The target is a bacteriocin immunity protein from Lactococcus.

Target sequence: MEKFAISNDQEFLEILYNYALNLNIKDRERKIVQLGRKELENKVYSLSVANRMVASFQREAISSRLSKDTSVLYNSLKDYISKNIPLGTPRVAGINAAYDL

Starting binder sequence: SREALIELIRDLVELYSNGNDEILLDVLDNQAFYYKNDPELFKKLITIRTFLKDNIADFKKKGISKDELFDELMKLIE

Predicted complex (target, then binder):
Amino acid sequence: MEKFAISNDQEFLEILYNYALNLNIKDRERKIVQLGRKELENKVYSLSVANRMVASFQREAISSRLSKDTSVLYNSLKDYISKNIPLGTPRVAGINAAYDL
Amino acid sequence: SREALIELIRDLVELYSNGNDEILLDVLDNQAFYYKNDPELFKKLITIRTFLKDNIADFKKKGISKDELFDELMKLIE
């Protein structure tokens, strides 16, 4: 699946800035990007932000198909989380938990 | 709880219907991790995941309806 590497917090923030301006993503997807960007600007732990963005995109996907560009971001965030979570299991929200953004 | 599984199955059916197949399996992985300390629920989640991983490409090819998929998944939690 198409994805790009995210190497550090500064790159993550820059990616979200660029995605907020991406004309090919849906309005609800842009809102998720904007919320994640705001949290990174407020120095929230970046892996927590990435994990909650993934959960938010998953919930959005129940209602409609994710745009192509958002699917690329989604896969890239999954990869970032996978590479940076210590041994053991990462984050997860329950079926009805308020874990997303 | 059984109600939580039924709600998940409804969400999985919607994910399938929207063509979000990869996300569907990711959701199941997240749910299995969340319920890892509930052995009975965890087993059912893994059963659902295995079933979908093995069959979802075929279901898409055959055009299985939302109602048909719902019925199949409900059989797995009996």
């Amino acid at each position: 699946m198409e994805k790009f590497a995210i190497s550090n917090d500064q790159e993550f923030l820059e990616i979200l800035y660029n995605y907020a301006l991406n004309l090919n993503i849906k309005d609800r997807e842009r809102k998720i990007v904007q919320l994640g960007r705001k949290e990174l600007e407020n120095k929230v732990y970046s892996l927590s932000v990435a994990n909650r963005m993934v959960a938010s995109f998953q919930r959005e996907a129940i209602s409609s198909r994710l745009s192509k560009d958002t699917s690329v971001l989604y896969n890239s965030l999954k990869d970032y989380i996978s590479k940076n979570i210590p041994l053991g299991t990462p984050r997860v929200a329950g079926i009805n938990a308020a874990y997303d953004l | 709880s059984r109600e939580a599984l039924i709600e998940l199955i409804r969400d999985l059916v919607e994910l399938y219907s929207n063509g979000n197949d990869e996300i569907l399996l990711d959701v199941l992985d997240n749910q299995a991790f969340y319920y890892k300390n509930d052995p009975e629920l965890f087993k059912k989640l893994i059963t659902i995941r295995t079933f979908l991983k093995d069959n979802i490409a075929d279901f898409k090819k055959k055009g299985i309806s939302k109602d048909e998929l719902f019925d199949e998944l409900m059989k797995l939690i009996e």

All structures and binding effects described here are predicted by computation, and none has been measured.

## Trial 1

What does F33→Y, in the binder's second helix, do to the starting design?

Predicted binding is essentially unchanged. F33 rests against target T89 and P90, while tyrosine, which adds a hydroxyl to the ring, lies against R91 instead. The exchange appears to be an even one. The starting design remains the template, the best design so far, on which each new substitution is made.

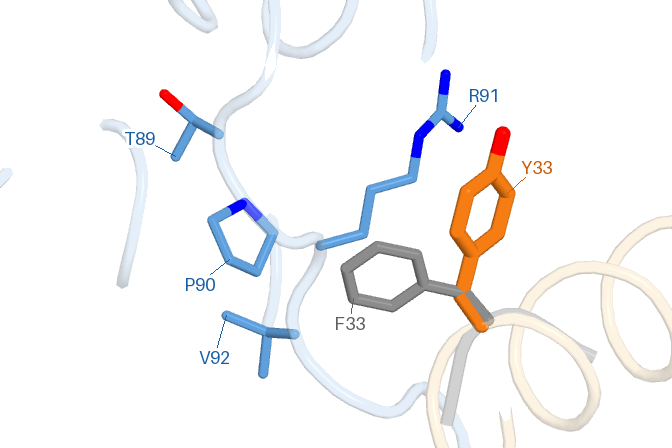
F33→Y near target T89, P90, R91 and V92, with the old side chain gray, the new one orange and target residues blue. Dashes in these pictures mark polar contacts in a single prediction; the description keeps to bonds found in a majority of the models.

## Trial 2

How does the binder respond to N18→E in its first helix?

Predicted affinity falls. N18 hydrogen-bonds to the backbone of target A61 and I62 and touches S64. Glutamate loses those bonds, meeting S63 and forming a backbone hydrogen bond with R65 instead. The likely problem is that a carboxylate cannot donate hydrogen bonds to backbone carbonyls as an amide can. N18 stays.

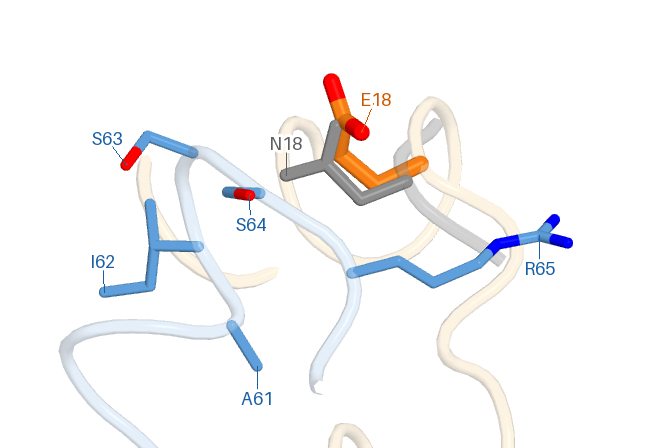
N18→E beside target residues A61 to R65.

## Trial 3

What follows from Q31→Y in the second helix?

Predicted binding is improved, and this design becomes the template. Q31 hydrogen-bonds to the backbone of target A93 and I95 and lies against G94 and I95, whereas Y31 makes no lasting contact with the target. Elsewhere, binder Y34 loses touch with A93, and binder N20 gains a hydrogen bond to the backbone of target L66. The benefit may be indirect, through a shift in how the binder sits.

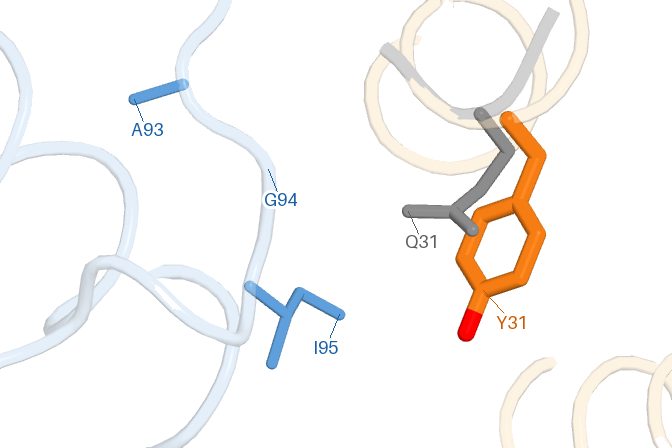
Q31→Y near target A93, G94 and I95.

## Trial 4

What happens when F33→E exchanges a ring for an acid?

Predicted affinity stays about level. Both side chains touch target P90, and binder Y34 picks up a contact with V92. This contact with P90 seems not to need an aromatic ring. The template keeps F33.

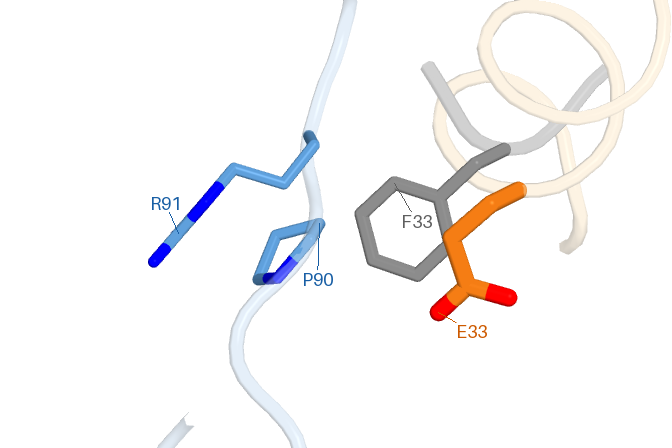
F33→E beside target P90 and R91.

## Trial 5

And if the side chain shrinks, with F33→S?

Predicted binding is again about the same. Serine gives up the contact with target P90 and only grazes R91. Removing the ring costs so little that it probably contributes little, and the template stands.

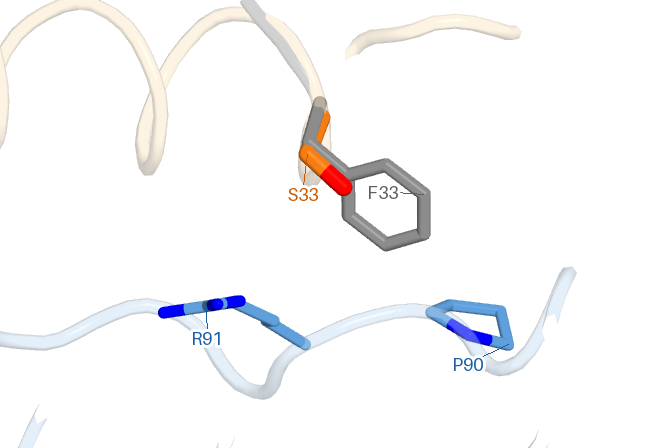
F33→S with target P90 and R91.

## Trial 6

How does N18→E fare now that the template carries Y31?

Predicted binding is reduced here too. E18 touches target S63 and S64 and makes a backbone hydrogen bond with R65, but the bonds to A61 and I62 are gone. Neighboring binder N20 also loses its bonds to the S64 and L66 backbone. N18 is retained, and its amide may help position that neighbor.

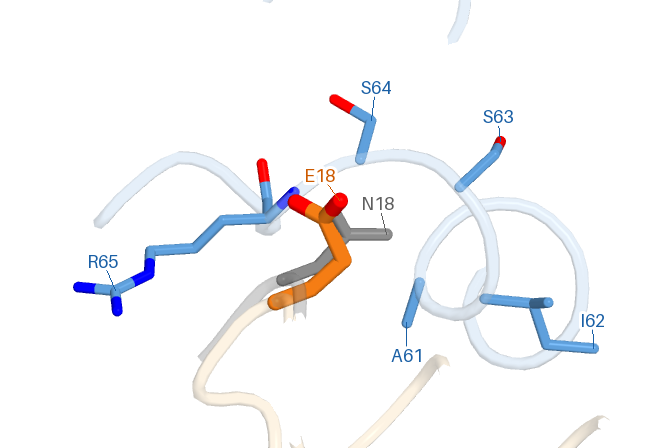
N18→E alongside the target stretch from A61 to R65.

## Trial 7

What is the effect of reversing a charge in the first helix with E14→R?

Predicted affinity decreases, so E14 stays. Both residues lie against target I62, and the contacts do not explain the difference. A longer-range preference for negative charge here is one possibility.

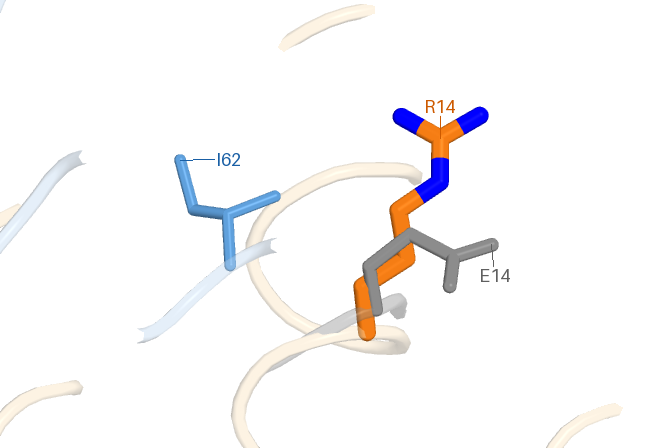
E14→R next to target I62.

## Trial 8

What does I23→W do in the second helix?

Predicted affinity falls sharply, and the binder can no longer be placed reliably on the target. I23 nestles among target Q58, A61, L66 and Y74, a largely nonpolar site suited to a compact hydrophobic side chain. Tryptophan is probably too bulky for it, and is not kept.

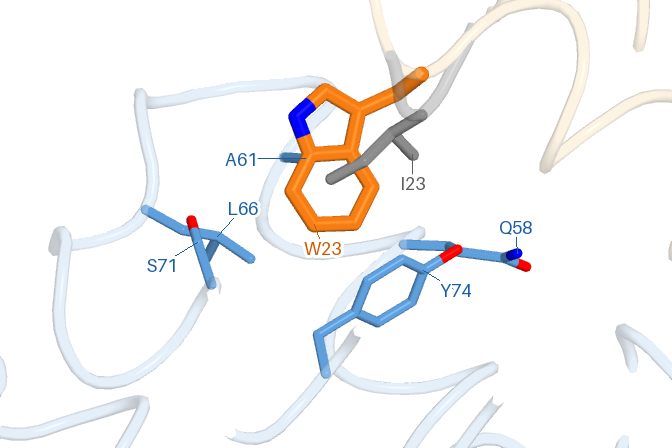
I23→W among target Q58, A61, L66, S71 and Y74.

## Trial 9

Does lengthening an amide in the second helix, N30→Q, make a difference?

Predicted affinity rises, and Q30 joins Y31 in the template. Both asparagine and glutamine hydrogen-bond to target Q58, so no new partner accounts for the gain. The extra methylene may let the bond form with better geometry, and glutamine also generally suits a helix better.

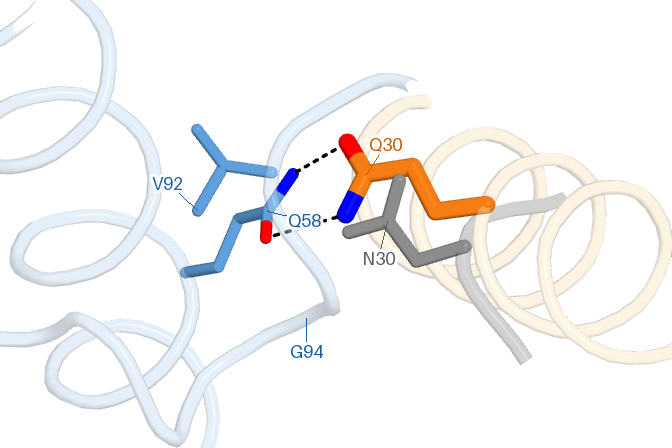
N30→Q near target Q58, V92 and G94.

## Trial 10

What comes of Q30→M at the same position?

Predicted binding is greatly reduced. Methionine is similar in length but has no amide, and it touches target G94 in place of the hydrogen bond to Q58. Binder N20 also loses its bond to the L66 backbone. This suggests that the polar tip matters and length alone is not enough. Q30 stays.

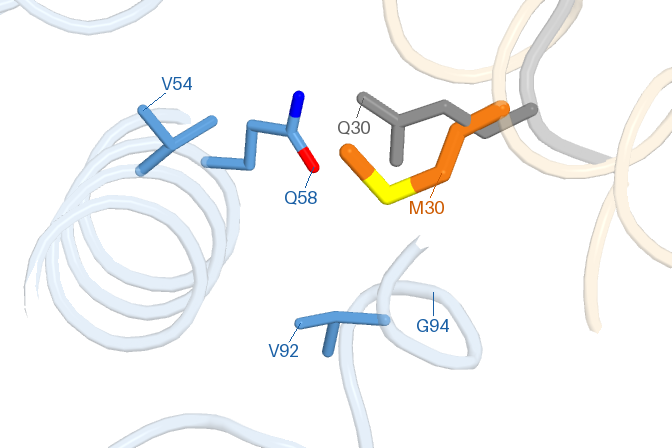
Q30→M with target V54, Q58, V92 and G94.

## Trial 11

What happens when E14→Q removes a charge while preserving the shape?

Predicted affinity decreases. Q14 still touches target I62, but binder N20 loses its hydrogen bond to the L66 backbone. Since both arginine and glutamine do worse than glutamate, the negative charge probably helps, although E14 shows no salt bridge to the target. The template keeps it.

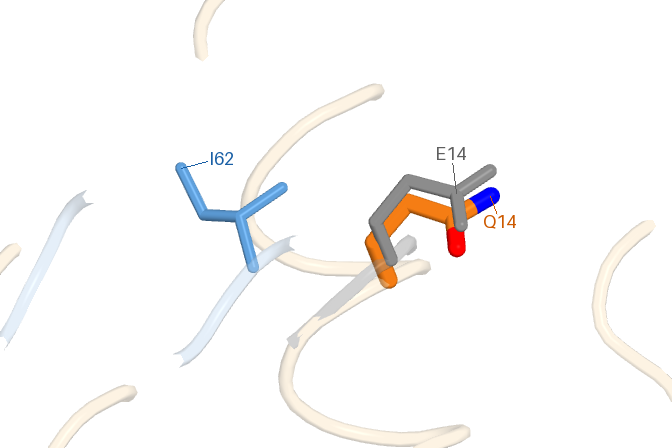
E14→Q beside target I62.

## Trial 12

How does the binder take I23→L, a swap between isomers?

Predicted binding is reduced, though less than with tryptophan. Leucine still meets target Q58, L66 and Y74 but no longer touches A61. Isoleucine branches closer to the backbone, which seems to fill this site better, so shape appears to count as well as size. I23 remains.

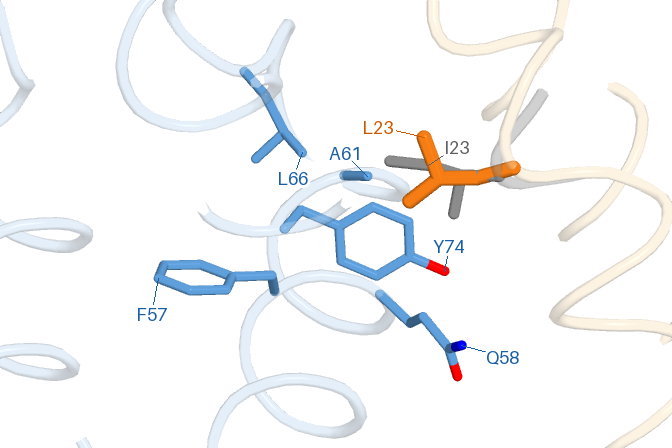
I23→L among target F57, Q58, A61, L66 and Y74.

## Trial 13

What results from N20→E, in the loop between the binder's first two helices?

Predicted affinity increases greatly, and E20 enters the template. N20 touches target A61 and hydrogen-bonds to the backbone of A61, S64 and L66. Glutamate keeps the A61 contact and the L66 bond, gives up the other bonds and lies against R65, which binder N18 now touches too. A carboxylate is a strong acceptor for a backbone NH, and the nearby arginine plausibly favors its charge, though no salt bridge is seen.

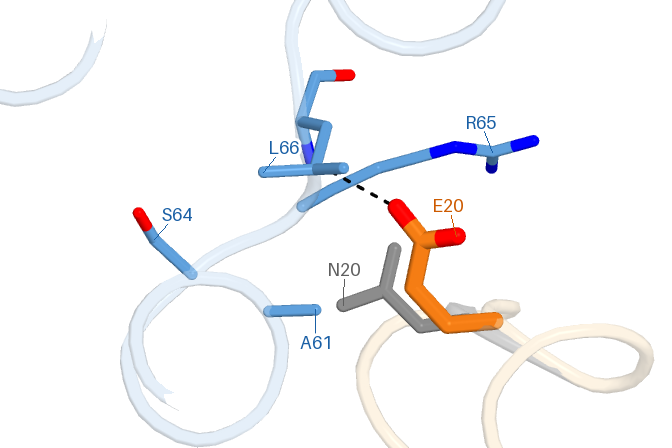
N20→E beside target A61, S64, R65 and L66.

## Trial 14

What if that charge is reversed, with E20→K?

Predicted affinity drops steeply, leaving no dependable model of the complex. Lysine cannot accept a hydrogen bond from the target's L66 backbone, and it would bring a positive charge close to R65. Either could explain the loss. E20 stays.

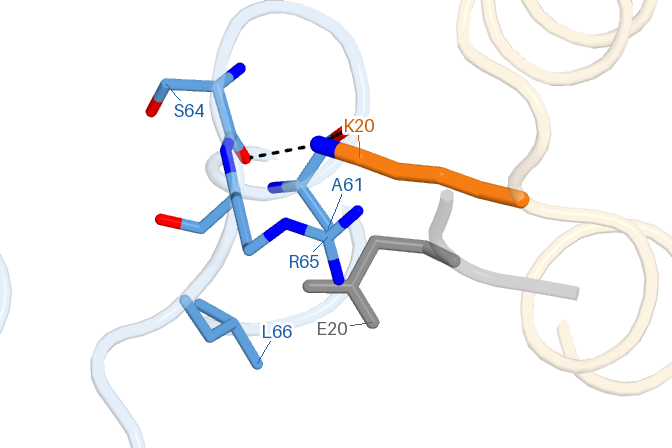
E20→K near target A61, S64, R65 and L66.

## Trial 15

What does F33→E do in the template carrying E20, Q30 and Y31?

Predicted binding is more or less unchanged. F33 now leans against target R91, while glutamate finds no stable partner, despite carrying the opposite charge to that arginine. Position 33 again looks peripheral, and the template is left as it is.

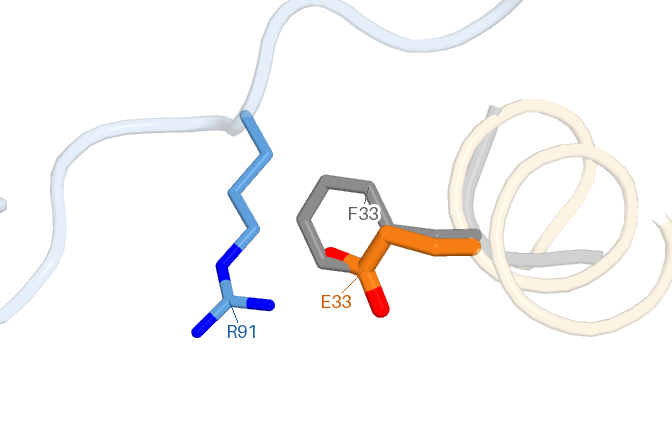
F33→E next to target R91.

## Trial 16

What is the result of trimming the loop residue with E20→A?

Predicted affinity falls. Alanine only brushes target A61, losing both the contact with R65 and the hydrogen bond to L66. That supports a direct role for the glutamate side chain, which is retained.

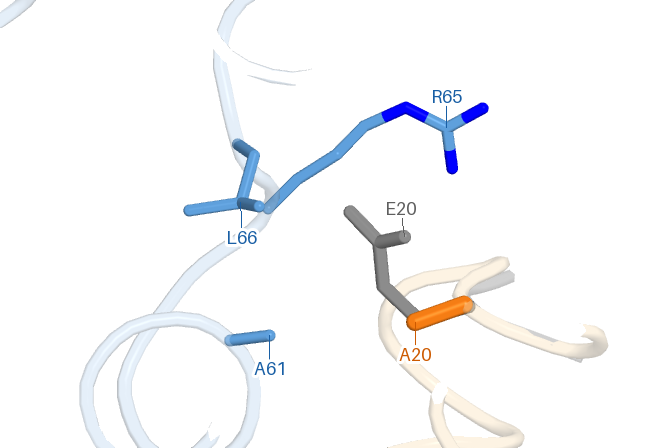
E20→A with target A61, R65 and L66.

## Trial 17

How does a shorter acid, E20→D, compare with the template?

Predicted binding is strongly reduced. Aspartate still touches target R65 but loses A61 and the L66 hydrogen bond. Charge alone seems insufficient without glutamate's reach. The loss is larger than with alanine, perhaps because a carboxylate held near the interface without its hydrogen bond is costly. E20 remains.

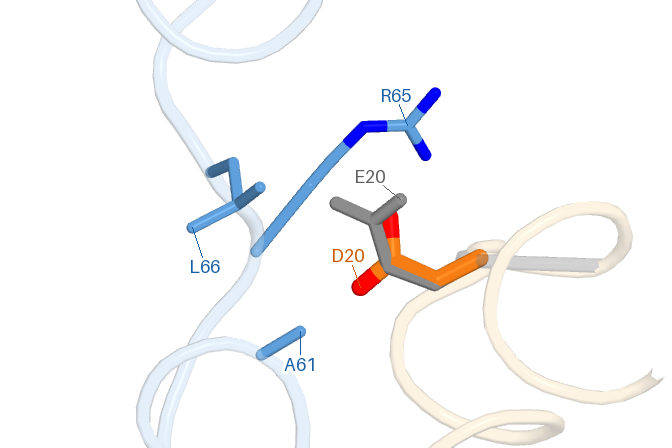
E20→D beside target A61, R65 and L66.

## Trial 18

What does K36→A do in the loop after the second helix?

Predicted affinity hardly moves. Neither lysine nor alanine keeps up a contact with the target, which fits a position outside the interface. The template retains K36.

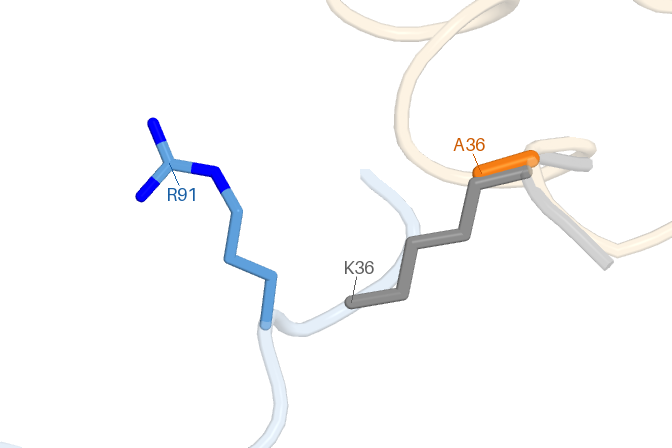
K36→A in the vicinity of target R91.

## Trial 19

What is the effect of L15→Q in the first helix?

Predicted affinity decreases sharply, and the binder's placement becomes uncertain. L15 covers target A61 and I62, both nonpolar. A polar amide probably cannot replace that hydrophobic contact, and the substitution might also disturb the binder's own fold. L15 is kept.

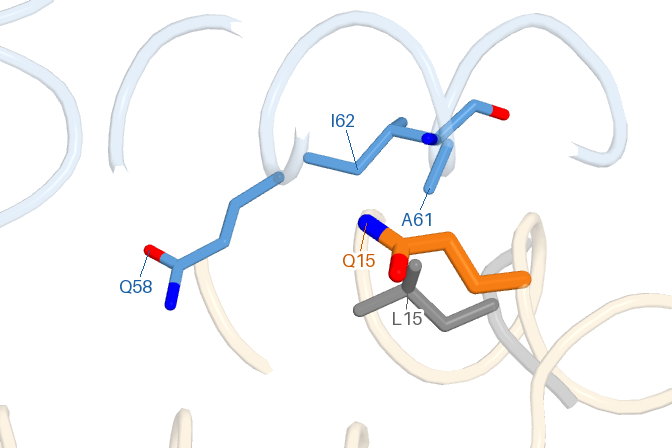
L15→Q, with the variant laid onto the template's pose, near target Q58, A61 and I62.

## The final design

The best design comes from trial 13 and carries Q31→Y, N30→Q and N20→E. Its predicted binding is much improved over the start, and its interface is modelled with confidence.

Final binder sequence: SREALIELIRDLVELYSNGEDEILLDVLDQYAFYYKNDPELFKKLITIRTFLKDNIADFKKKGISKDELFDELMKLIE

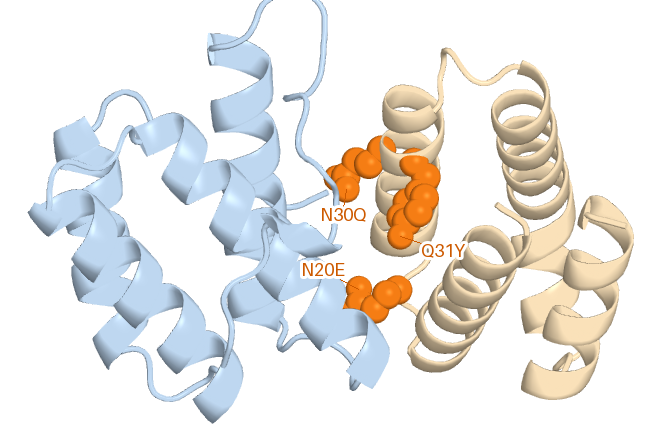
The whole final complex, with the target pale blue, the binder pale orange and the side chains that differ from the start shown as orange spheres.

## What this target wants

The predictions favor a binder that fits closely around the target's Q58 to L66 stretch. Its nonpolar contacts come from leucine at binder position 15, against A61 and I62, and isoleucine at 23, among Q58, A61, L66 and Y74. The preferred polar side chains are asparagine at 18 for the A61 and I62 backbone, glutamate at 20 to reach R65 and the L66 backbone, and glutamine at 30 for Q58. Glutamate at 14 and tyrosine at 31 are also favored, for less clear reasons.

Binder E22 and D26 form salt bridges with target K78, and D26 hydrogen-bonds to Y74. Binder D11, V27 and Y34 touch target I62, Q58 and A93, respectively. None of these binder positions is varied, so their importance is untested. Positions 33 and 36 tolerate every substitution tried.

The predictions argue most strongly against glutamine at 15, a bulky ring at 23, a positive charge or shortened acid at 20, and methionine in place of the amide at 30. Smaller predicted losses come from removing the acid at 14, placing one at 18, trimming 20 to alanine or using leucine at 23.